Target, oligoribonuclease from Bacillaceae: MSQRDSKDHVNKKEAAKKEPTYNKSELVTNANAAFNVSPEVVVGALNSFEKEIFTVDEVKSAINKFMKRKV

Starting binder, a nanobody (VHH): QVQLVESGGGLVQAGGSLRLSCAASGSISSDNLMGWYRQAPGKERELVAAITSSGRPFYADSVKGRFTISRDNAKNTVYLQMNSLKPEDTAVYYCNFNNITKYGGTYSVSTYWGKGTPVTVSS

In silico complex, binder last:
């Protein structure tokens, strides 16, 4: 492993630092406080995914997409 | 446990209308989300419309202005009125029900799907 690879990996490690993840129950429970939406909106936003664990950024993006469907 | 009974699909000519119904029974929470998804052959299942227990609707862009979702909370039944149908609307339509149950300080979500009802729109 070269010294440049180590610096690139350190920079990538810092840039690729994983955000915390949360299960659907936690996200729905905190829908109002964390995202300023109702529990039903979080459920609708996440309903198309086959997974149960999400980062906050994934949830925000999913909510934005779902809310654009609002009449 | 929640059971879903779908009805109303079939064959219709382009420009025509259909009305889908889905009745939910069993352990129904006051907080729930009902809706319709569809899947055409070789495509991923996609949201068509959803409606909250308070009656707040959401629509896919492809159906806005043509489809109307509504619900009757006394019957726990969701309806999809599909007007101005196009061949692109041809798919199997699935009822979706999401029970949102609170106990203690947390919510638990249980999701149910209907068996699907075929809709074919001929040109």
């Amino acid at each position: 492993m070269s010294q440049r690879d180590s610096k690139d990996h350190v920079n990538k490690k810092e840039a690729a630092k994983k955000e915390p993840t949360y299960n659907k129950s936690e996200l729905v429970t905190n829908a109002n406080a964390a995202f300023n939406v109702s529990p039903e909106v979080v459920v609708g936003a996440l309903n198309s995914f086959e997974k149960e664990i999400f980062t906050v950024d994934e949830v925000k993006s999913a909510i934005n997409k779902f809310m654009k469907r609002k009449v | 446990q929640v059971q879903l009974v779908e009805s109303g699909g079939g064959l219709v000519q382009a420009g025509g209308s259909l009305r889908l119904s889905c009745a939910a029974s069993g352990s129904i929470s006051s907080d729930n989300l009902m809706g319709w998804y569809r899947q055409a052959p070789g495509k991923e299942r996609e949201l068509v419309a959803a409606i909250t227990s308070s009656g707040r609707p959401f629509y896919a862009d492809s159906v806005k202005g043509r489809f109307t979702i509504s619900r009757d909370n006394a019957k726990n039944t969701v309806y999809l009125q599909m007007n101005s149908l196009k061949p692109e609307d041809t798919a199997v339509y699935y009822c979706n029900f999401n029970n949102i149950t609170k106990y203690g300080g947390t919510y638990s979500v249980s999701t149910y799907w209907g068996k699907g009802t075929p809709v074919t729109v001929s040109s």

The site is largely helical. Target S25, V28, T29 and P39 meet the binder's CDR3, target E40 and V43 lie among the CDR loops, and target N47 hydrogen-bonds to binder Y37 and N96. The target's C-terminal stretch, F66 to V71, runs along CDR2 and nearby framework residues. All structures and binding outcomes described here are computational predictions, not measurements.

Numbering is sequential along each chain rather than following an antibody scheme, and residues belong to the binder unless marked as the target's. Each variant is made from and compared with the current lead, initially the starting nanobody.

The first variant, I100V/V109I, is predicted to be strongly damaging. In CDR3, I100 rests against target E40 and V43, whereas the shorter valine only grazes the latter. The added carbon at position 109 brings no new partner, as isoleucine meets target V28 and V43 just as valine does. Lost packing at position 100 is a plausible cause, although the edits are not tested separately.

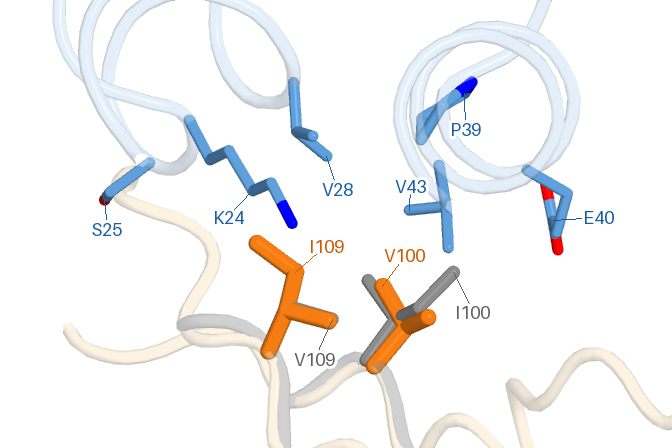
I100V/V109I near target V28, P39, E40 and V43, with old side chains in gray, new ones in orange and target residues in blue. These views use one predicted model apiece and draw its polar contacts as dashes; some don't hold up in repeat predictions, and the text doesn't count them.

With L33H, the modelled interaction gets much weaker. L33, in CDR1, makes a nonpolar contact with target V43, and the histidine variant cannot be placed on the target with confidence. A rigid, polar ring may be a poor partner for that valine, but there is no reliable structure to confirm this.

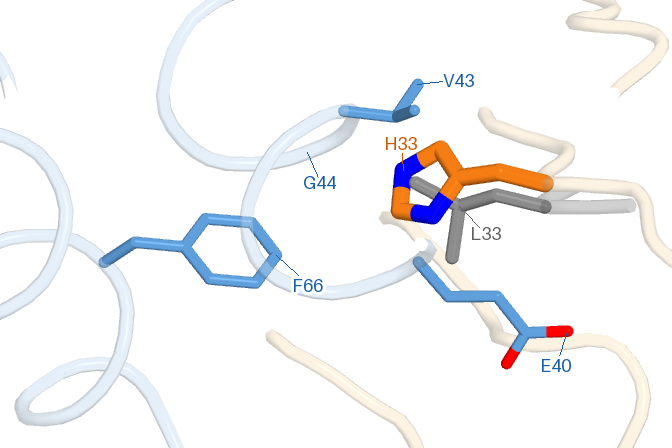
L33H with target E40, V43, G44 and F66.

F58M/G105F is heavily disfavored by the calculation. The F58 ring in CDR2 lies against target F66, R69 and K70. Methionine retains only target F66, and nearby R56 stops packing against target K70. Position 105 in CDR3 merely brushes target T29 as either glycine or phenylalanine. The contacts point toward the missing ring at position 58, without excluding a cost from replacing a flexible glycine.

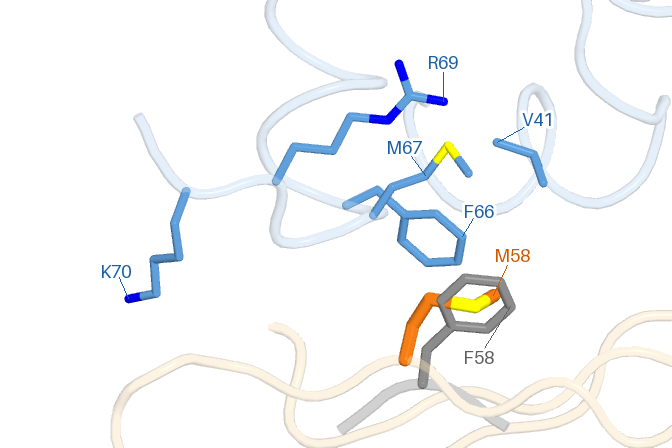
F58M beside target F66, M67, R69 and K70.

N96Q/T111Y, both in CDR3, makes the modelled interaction far weaker. Glutamine preserves the hydrogen bond from position 96 to target N47, while position 111 trades a glancing contact with that residue for packing against target K24. Target N47 also gains a hydrogen bond from N98 and loses the one from framework Y37. The larger side chains may disturb a well-fitted polar arrangement, though neither can be blamed alone.

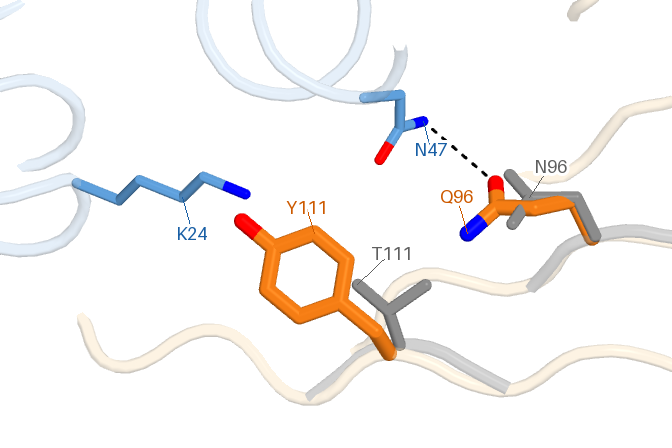
N96Q/T111Y with target K24 and N47.

The calculation strongly disfavors F58G/N96H. Without a side chain, position 58 hardly reaches target F66 and R69, and the contacts of L47 with target F66 and of P57 with target V71 disappear. Target N47 loses its hydrogen bonds to both position 96 and Y37. It gains one from N98, and I100 reaches target P39, but these additions apparently cannot offset losses in separate parts of the interface.

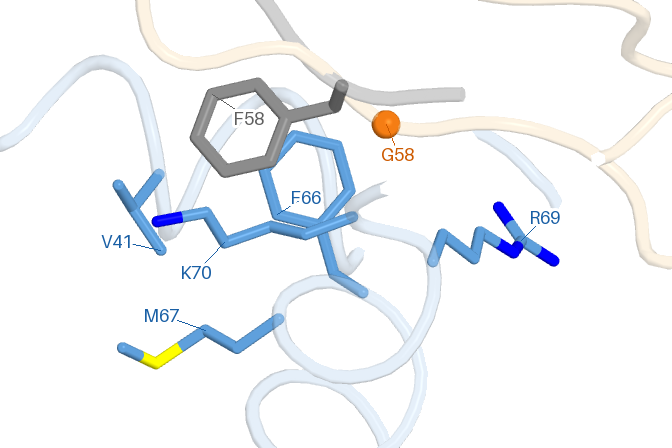
F58G beside target F66, R69 and K70.

L33R is predicted to be severely damaging. The leucine against target V43 becomes a long, positively charged residue, and no dependable bound arrangement emerges. Together with the histidine result, this suggests that position 33 needs a compact hydrophobic side chain, even with the acidic target E40 in the neighborhood.

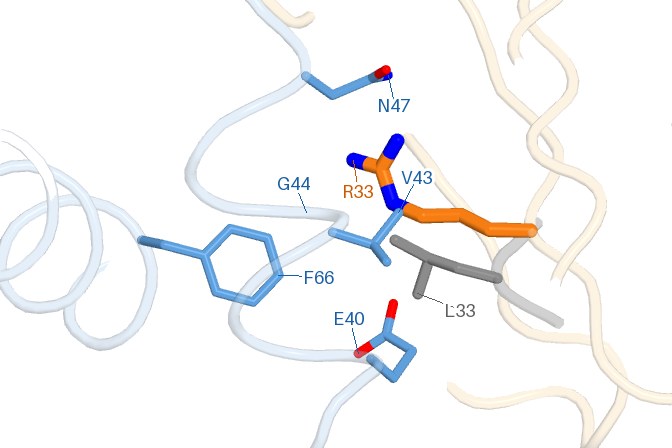
L33R among target E40, V43, G44 and N47.

With T111I, the modelled interaction gets weaker. Threonine at this CDR3 position only skims target N47, and isoleucine makes similarly faint contact with target K24 and N47. These marginal contacts do not explain the decline.

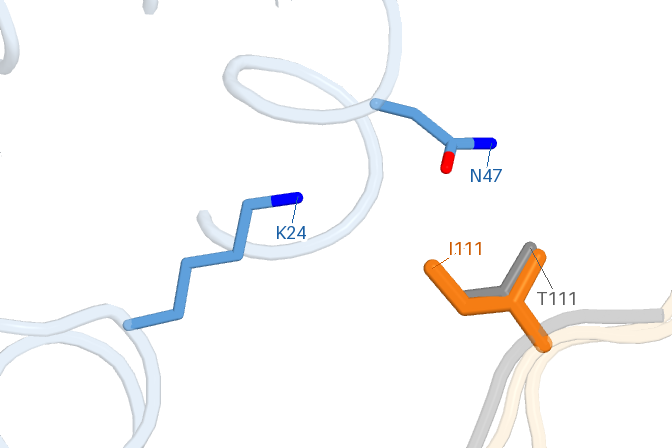
T111I near target K24 and N47.

F58N is disfavored by the calculation. Asparagine still meets target F66 but gives up target R69 and K70. L47 also loses target R69, and R56 no longer sits against target K70, which removes both packing and a like-charge pairing. A small amide probably cannot replace the broad face that phenylalanine offers to the long arginine and lysine side chains.

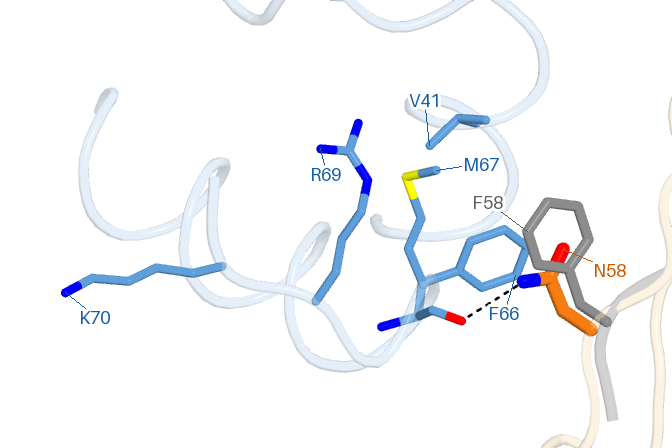
F58N with target F66, M67, R69 and K70.

At the same position, F58D is predicted to be highly damaging. Aspartate might seem a match for the basic target R69 and K70, yet the variant yields no confidently modelled complex. The likely lesson is that this patch, which includes target F66, needs nonpolar surface at position 58 more than an opposite charge.

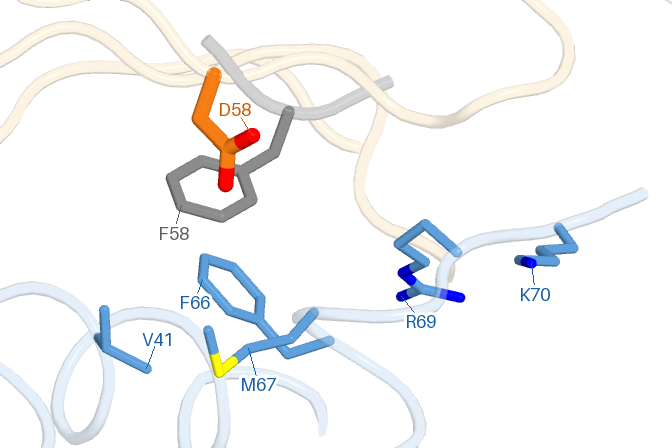
F58D near target F66, R69 and K70.

N98T weakens the modelled interaction. Threonine keeps this CDR3 position against target V43 and adds a hydrogen bond to target N47. Meanwhile Y37 loses its own bond to target N47 and picks up contact with target S48, and R56 ceases to pack against target K70. As in the variants edited at position 96, a bond from position 98 appears to be a poor exchange for the one from Y37.

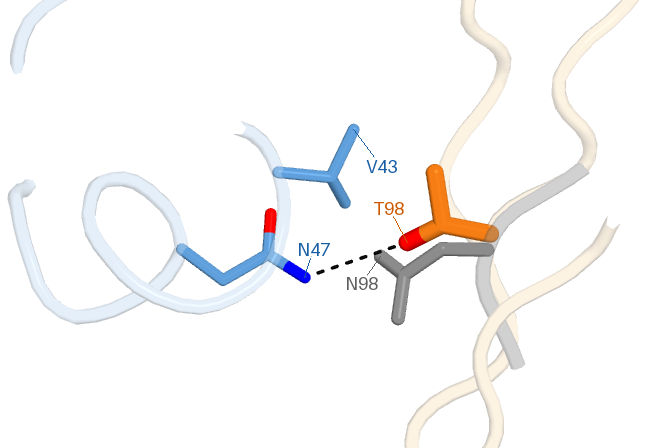
N98T beside target V43 and N47.

D31G is predicted to be advantageous. D31 in CDR1 places a negative charge close to target E40, whereas glycine is neutral and only just touches it. Relief of repulsion is the simplest interpretation, although added backbone freedom could also contribute. P57 loses contact with target V71, but the variant still comes out ahead and becomes the current lead.

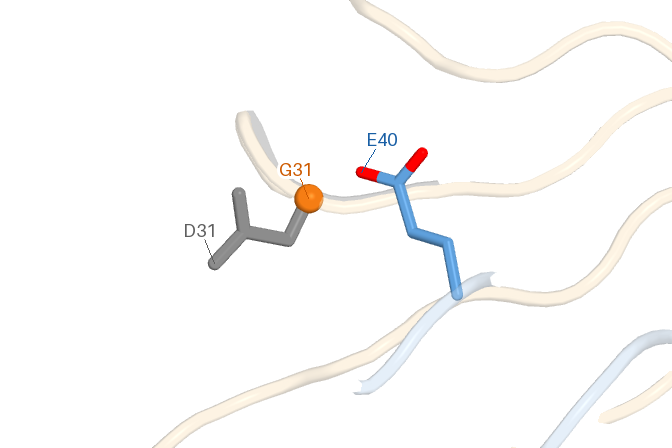
D31G next to target E40.

Y107R is predicted to be tolerated, with no clear change from the current lead. Arginine reproduces the tyrosine's packing against target V28, T29 and P39, and the backbone hydrogen bonds to target S25 and T29 persist. I100 additionally reaches target P39. The long arginine side chain can presumably stand in for the ring at this CDR3 position. With no advantage gained, Y107 is retained.

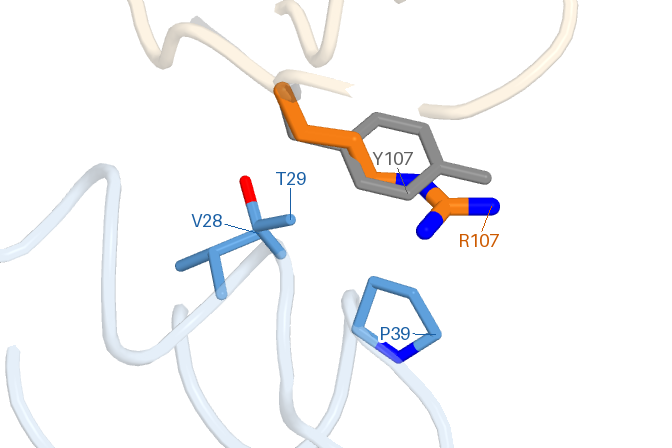
Y107R with target V28, T29 and P39.

I100Y is strongly disfavored by the calculation. Tyrosine maintains contact with target E40 and V43 and even hydrogen-bonds to the glutamate. However, the current lead's hydrogen bond from S53 in CDR2 to target E40 is lost, as is its contact between F58 and target M67. The bulky ring may shift how the binder sits, so that a new local bond comes at a greater cost elsewhere.

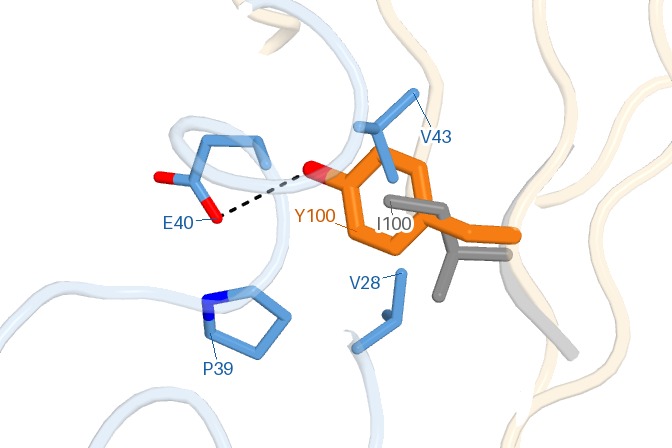
I100Y among target V28, P39, E40 and V43.

With Y107P, the modelled interaction becomes much weaker. Proline keeps the backbone hydrogen bond to target S25 and still touches target T29, but loses the bond to the latter and the packing against target V28 and P39. Proline has no backbone NH, restricts loop geometry and has little reach. Any of these could explain why it fares so differently from arginine.

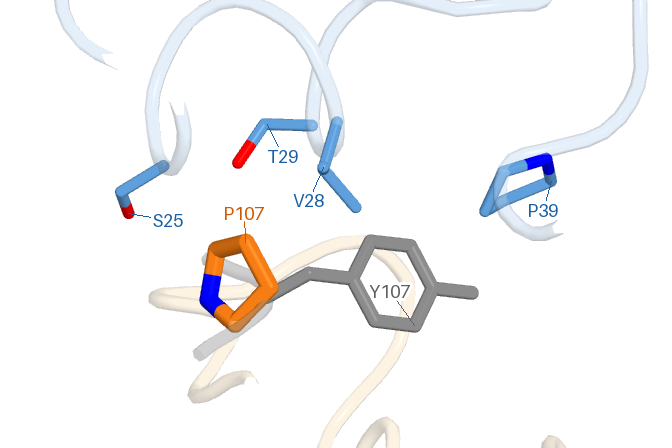
Y107P near target S25, V28, T29 and P39.

Y59A is favored by the calculation. Alanine gives up the tyrosine's contact with target V71 while preserving the main-chain hydrogen bond to target R69. Nearby in CDR2, P57 now rests against target V71 and forms a main-chain hydrogen bond with it, although A50 loses contact with target F66. Removing the ring seems to let the target's C-terminus pair more closely with the CDR2 backbone. The current lead now carries D31G/Y59A.

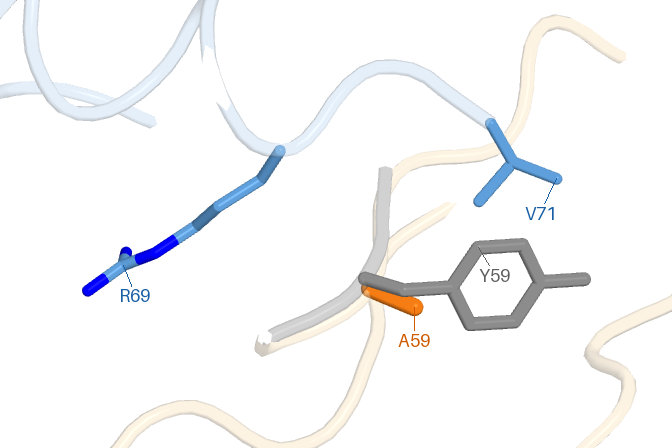
Y59A beside target R69 and V71.

F58I/I100M is predicted to be very damaging. F58 in the current lead spans target F66, M67, R69 and K70, of which isoleucine keeps only the phenylalanine. The hydrogen bonds from P57 to target V71 and from K64 to the backbone of target K68 vanish, and R56 is no longer near target K70. M100 holds the existing contacts and adds target P39. Earlier results make position 58 the likelier source of the harm, but this pair does not isolate it.

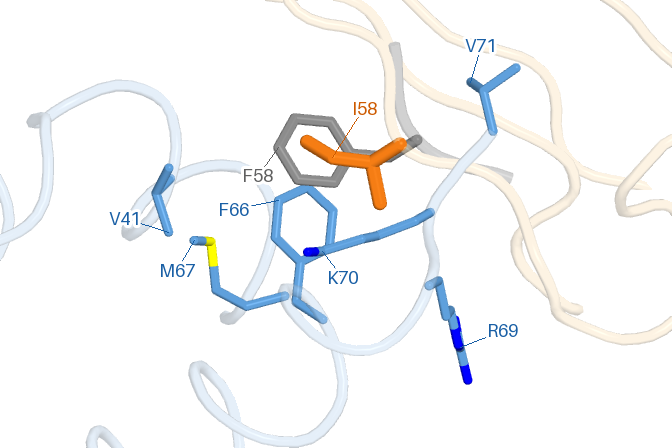
F58I with target F66, M67, R69, K70 and V71.

A59N/I100W leaves the modelled interaction far weaker. Asparagine retains the main-chain bond to target R69 and touches target V71, while tryptophan adds target P39 to the contacts of position 100. Elsewhere, S53 loses its hydrogen bond to target E40, and V109 parts from target V43. The S53 loss echoes I100Y and suggests that large aromatic residues crowd this region, though A59N may contribute as well.

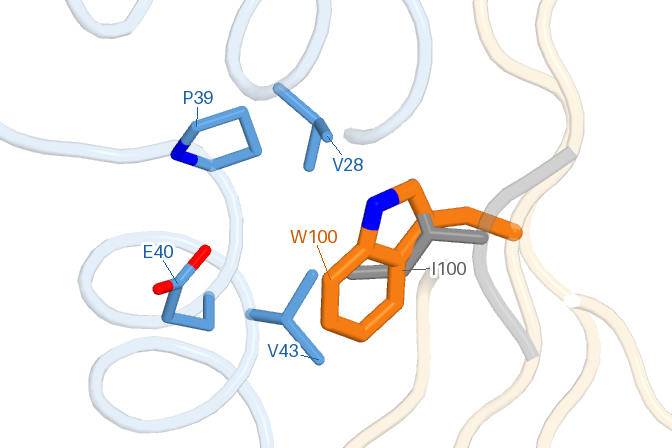
I100W among target V28, P39, E40 and V43.

With R56S/I100L, the modelled interaction gets stronger. R56 in CDR2 holds a positive charge near target K70, whereas serine is neutral and has no persistent target contact. Leucine keeps target E40 and V43 and extends to target P39, with the S53 hydrogen bond intact. Y107 loses its packing against target T29 but remains hydrogen-bonded to it. Reduced repulsion, a better aliphatic fit or both may account for the gain, and the edits are carried forward together.

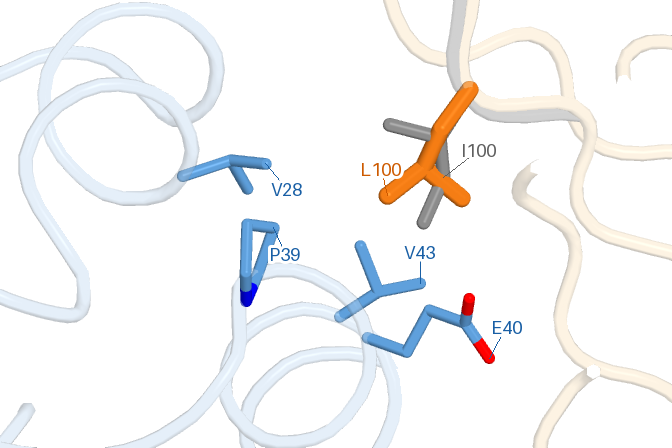
I100L among target V28, P39, E40 and V43.

The best design overall carries D31G/R56S/Y59A/I100L. The calculation favors it over the starting nanobody by a wide margin, and its interface is predicted with confidence.

Final binder: QVQLVESGGGLVQAGGSLRLSCAASGSISSGNLMGWYRQAPGKERELVAAITSSGSPFAADSVKGRFTISRDNAKNTVYLQMNSLKPEDTAVYYCNFNNLTKYGGTYSVSTYWGKGTPVTVSS

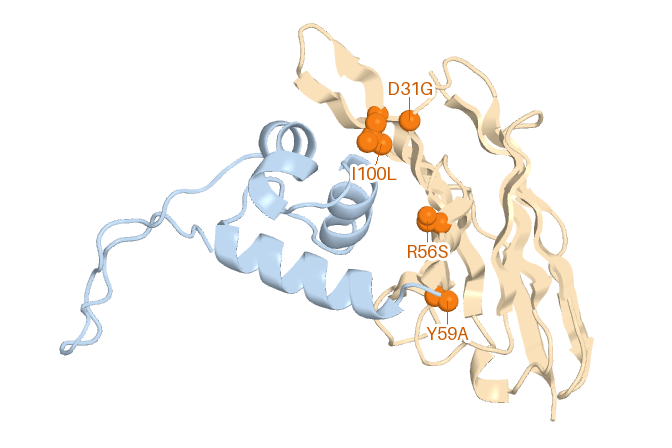
The final complex, with the target in pale blue, the binder in pale orange and the side chains of D31G/R56S/Y59A/I100L as orange spheres.

For this target, the predictions favor an aromatic anchor at the C-terminal stretch and aliphatic packing around target V43. F58 covers target F66, M67, R69 and K70, supported by framework L47 and K64, and every variant that replaces it is disfavored. Position 33 is best left as leucine, and position 100 suits leucine or isoleucine, with V109 bridging target V28 and V43.

The favored polar contacts are Y37 and N96 to target N47, S53 to target E40, and main-chain pairing of positions 57 and 59 with target V71 and R69, which a small alanine at 59 appears to assist. Position 107 accepts tyrosine or arginine, both of which preserve its backbone bonds to target S25 and T29. Small neutral residues at 31 and, less certainly, 56 are preferred to charges matching target E40 and K70. The predictions argue against histidine or arginine at 33, large aromatics at 100, proline at 107, isoleucine at 111, and edits at 96 or 98 that cost Y37 its hydrogen bond to target N47.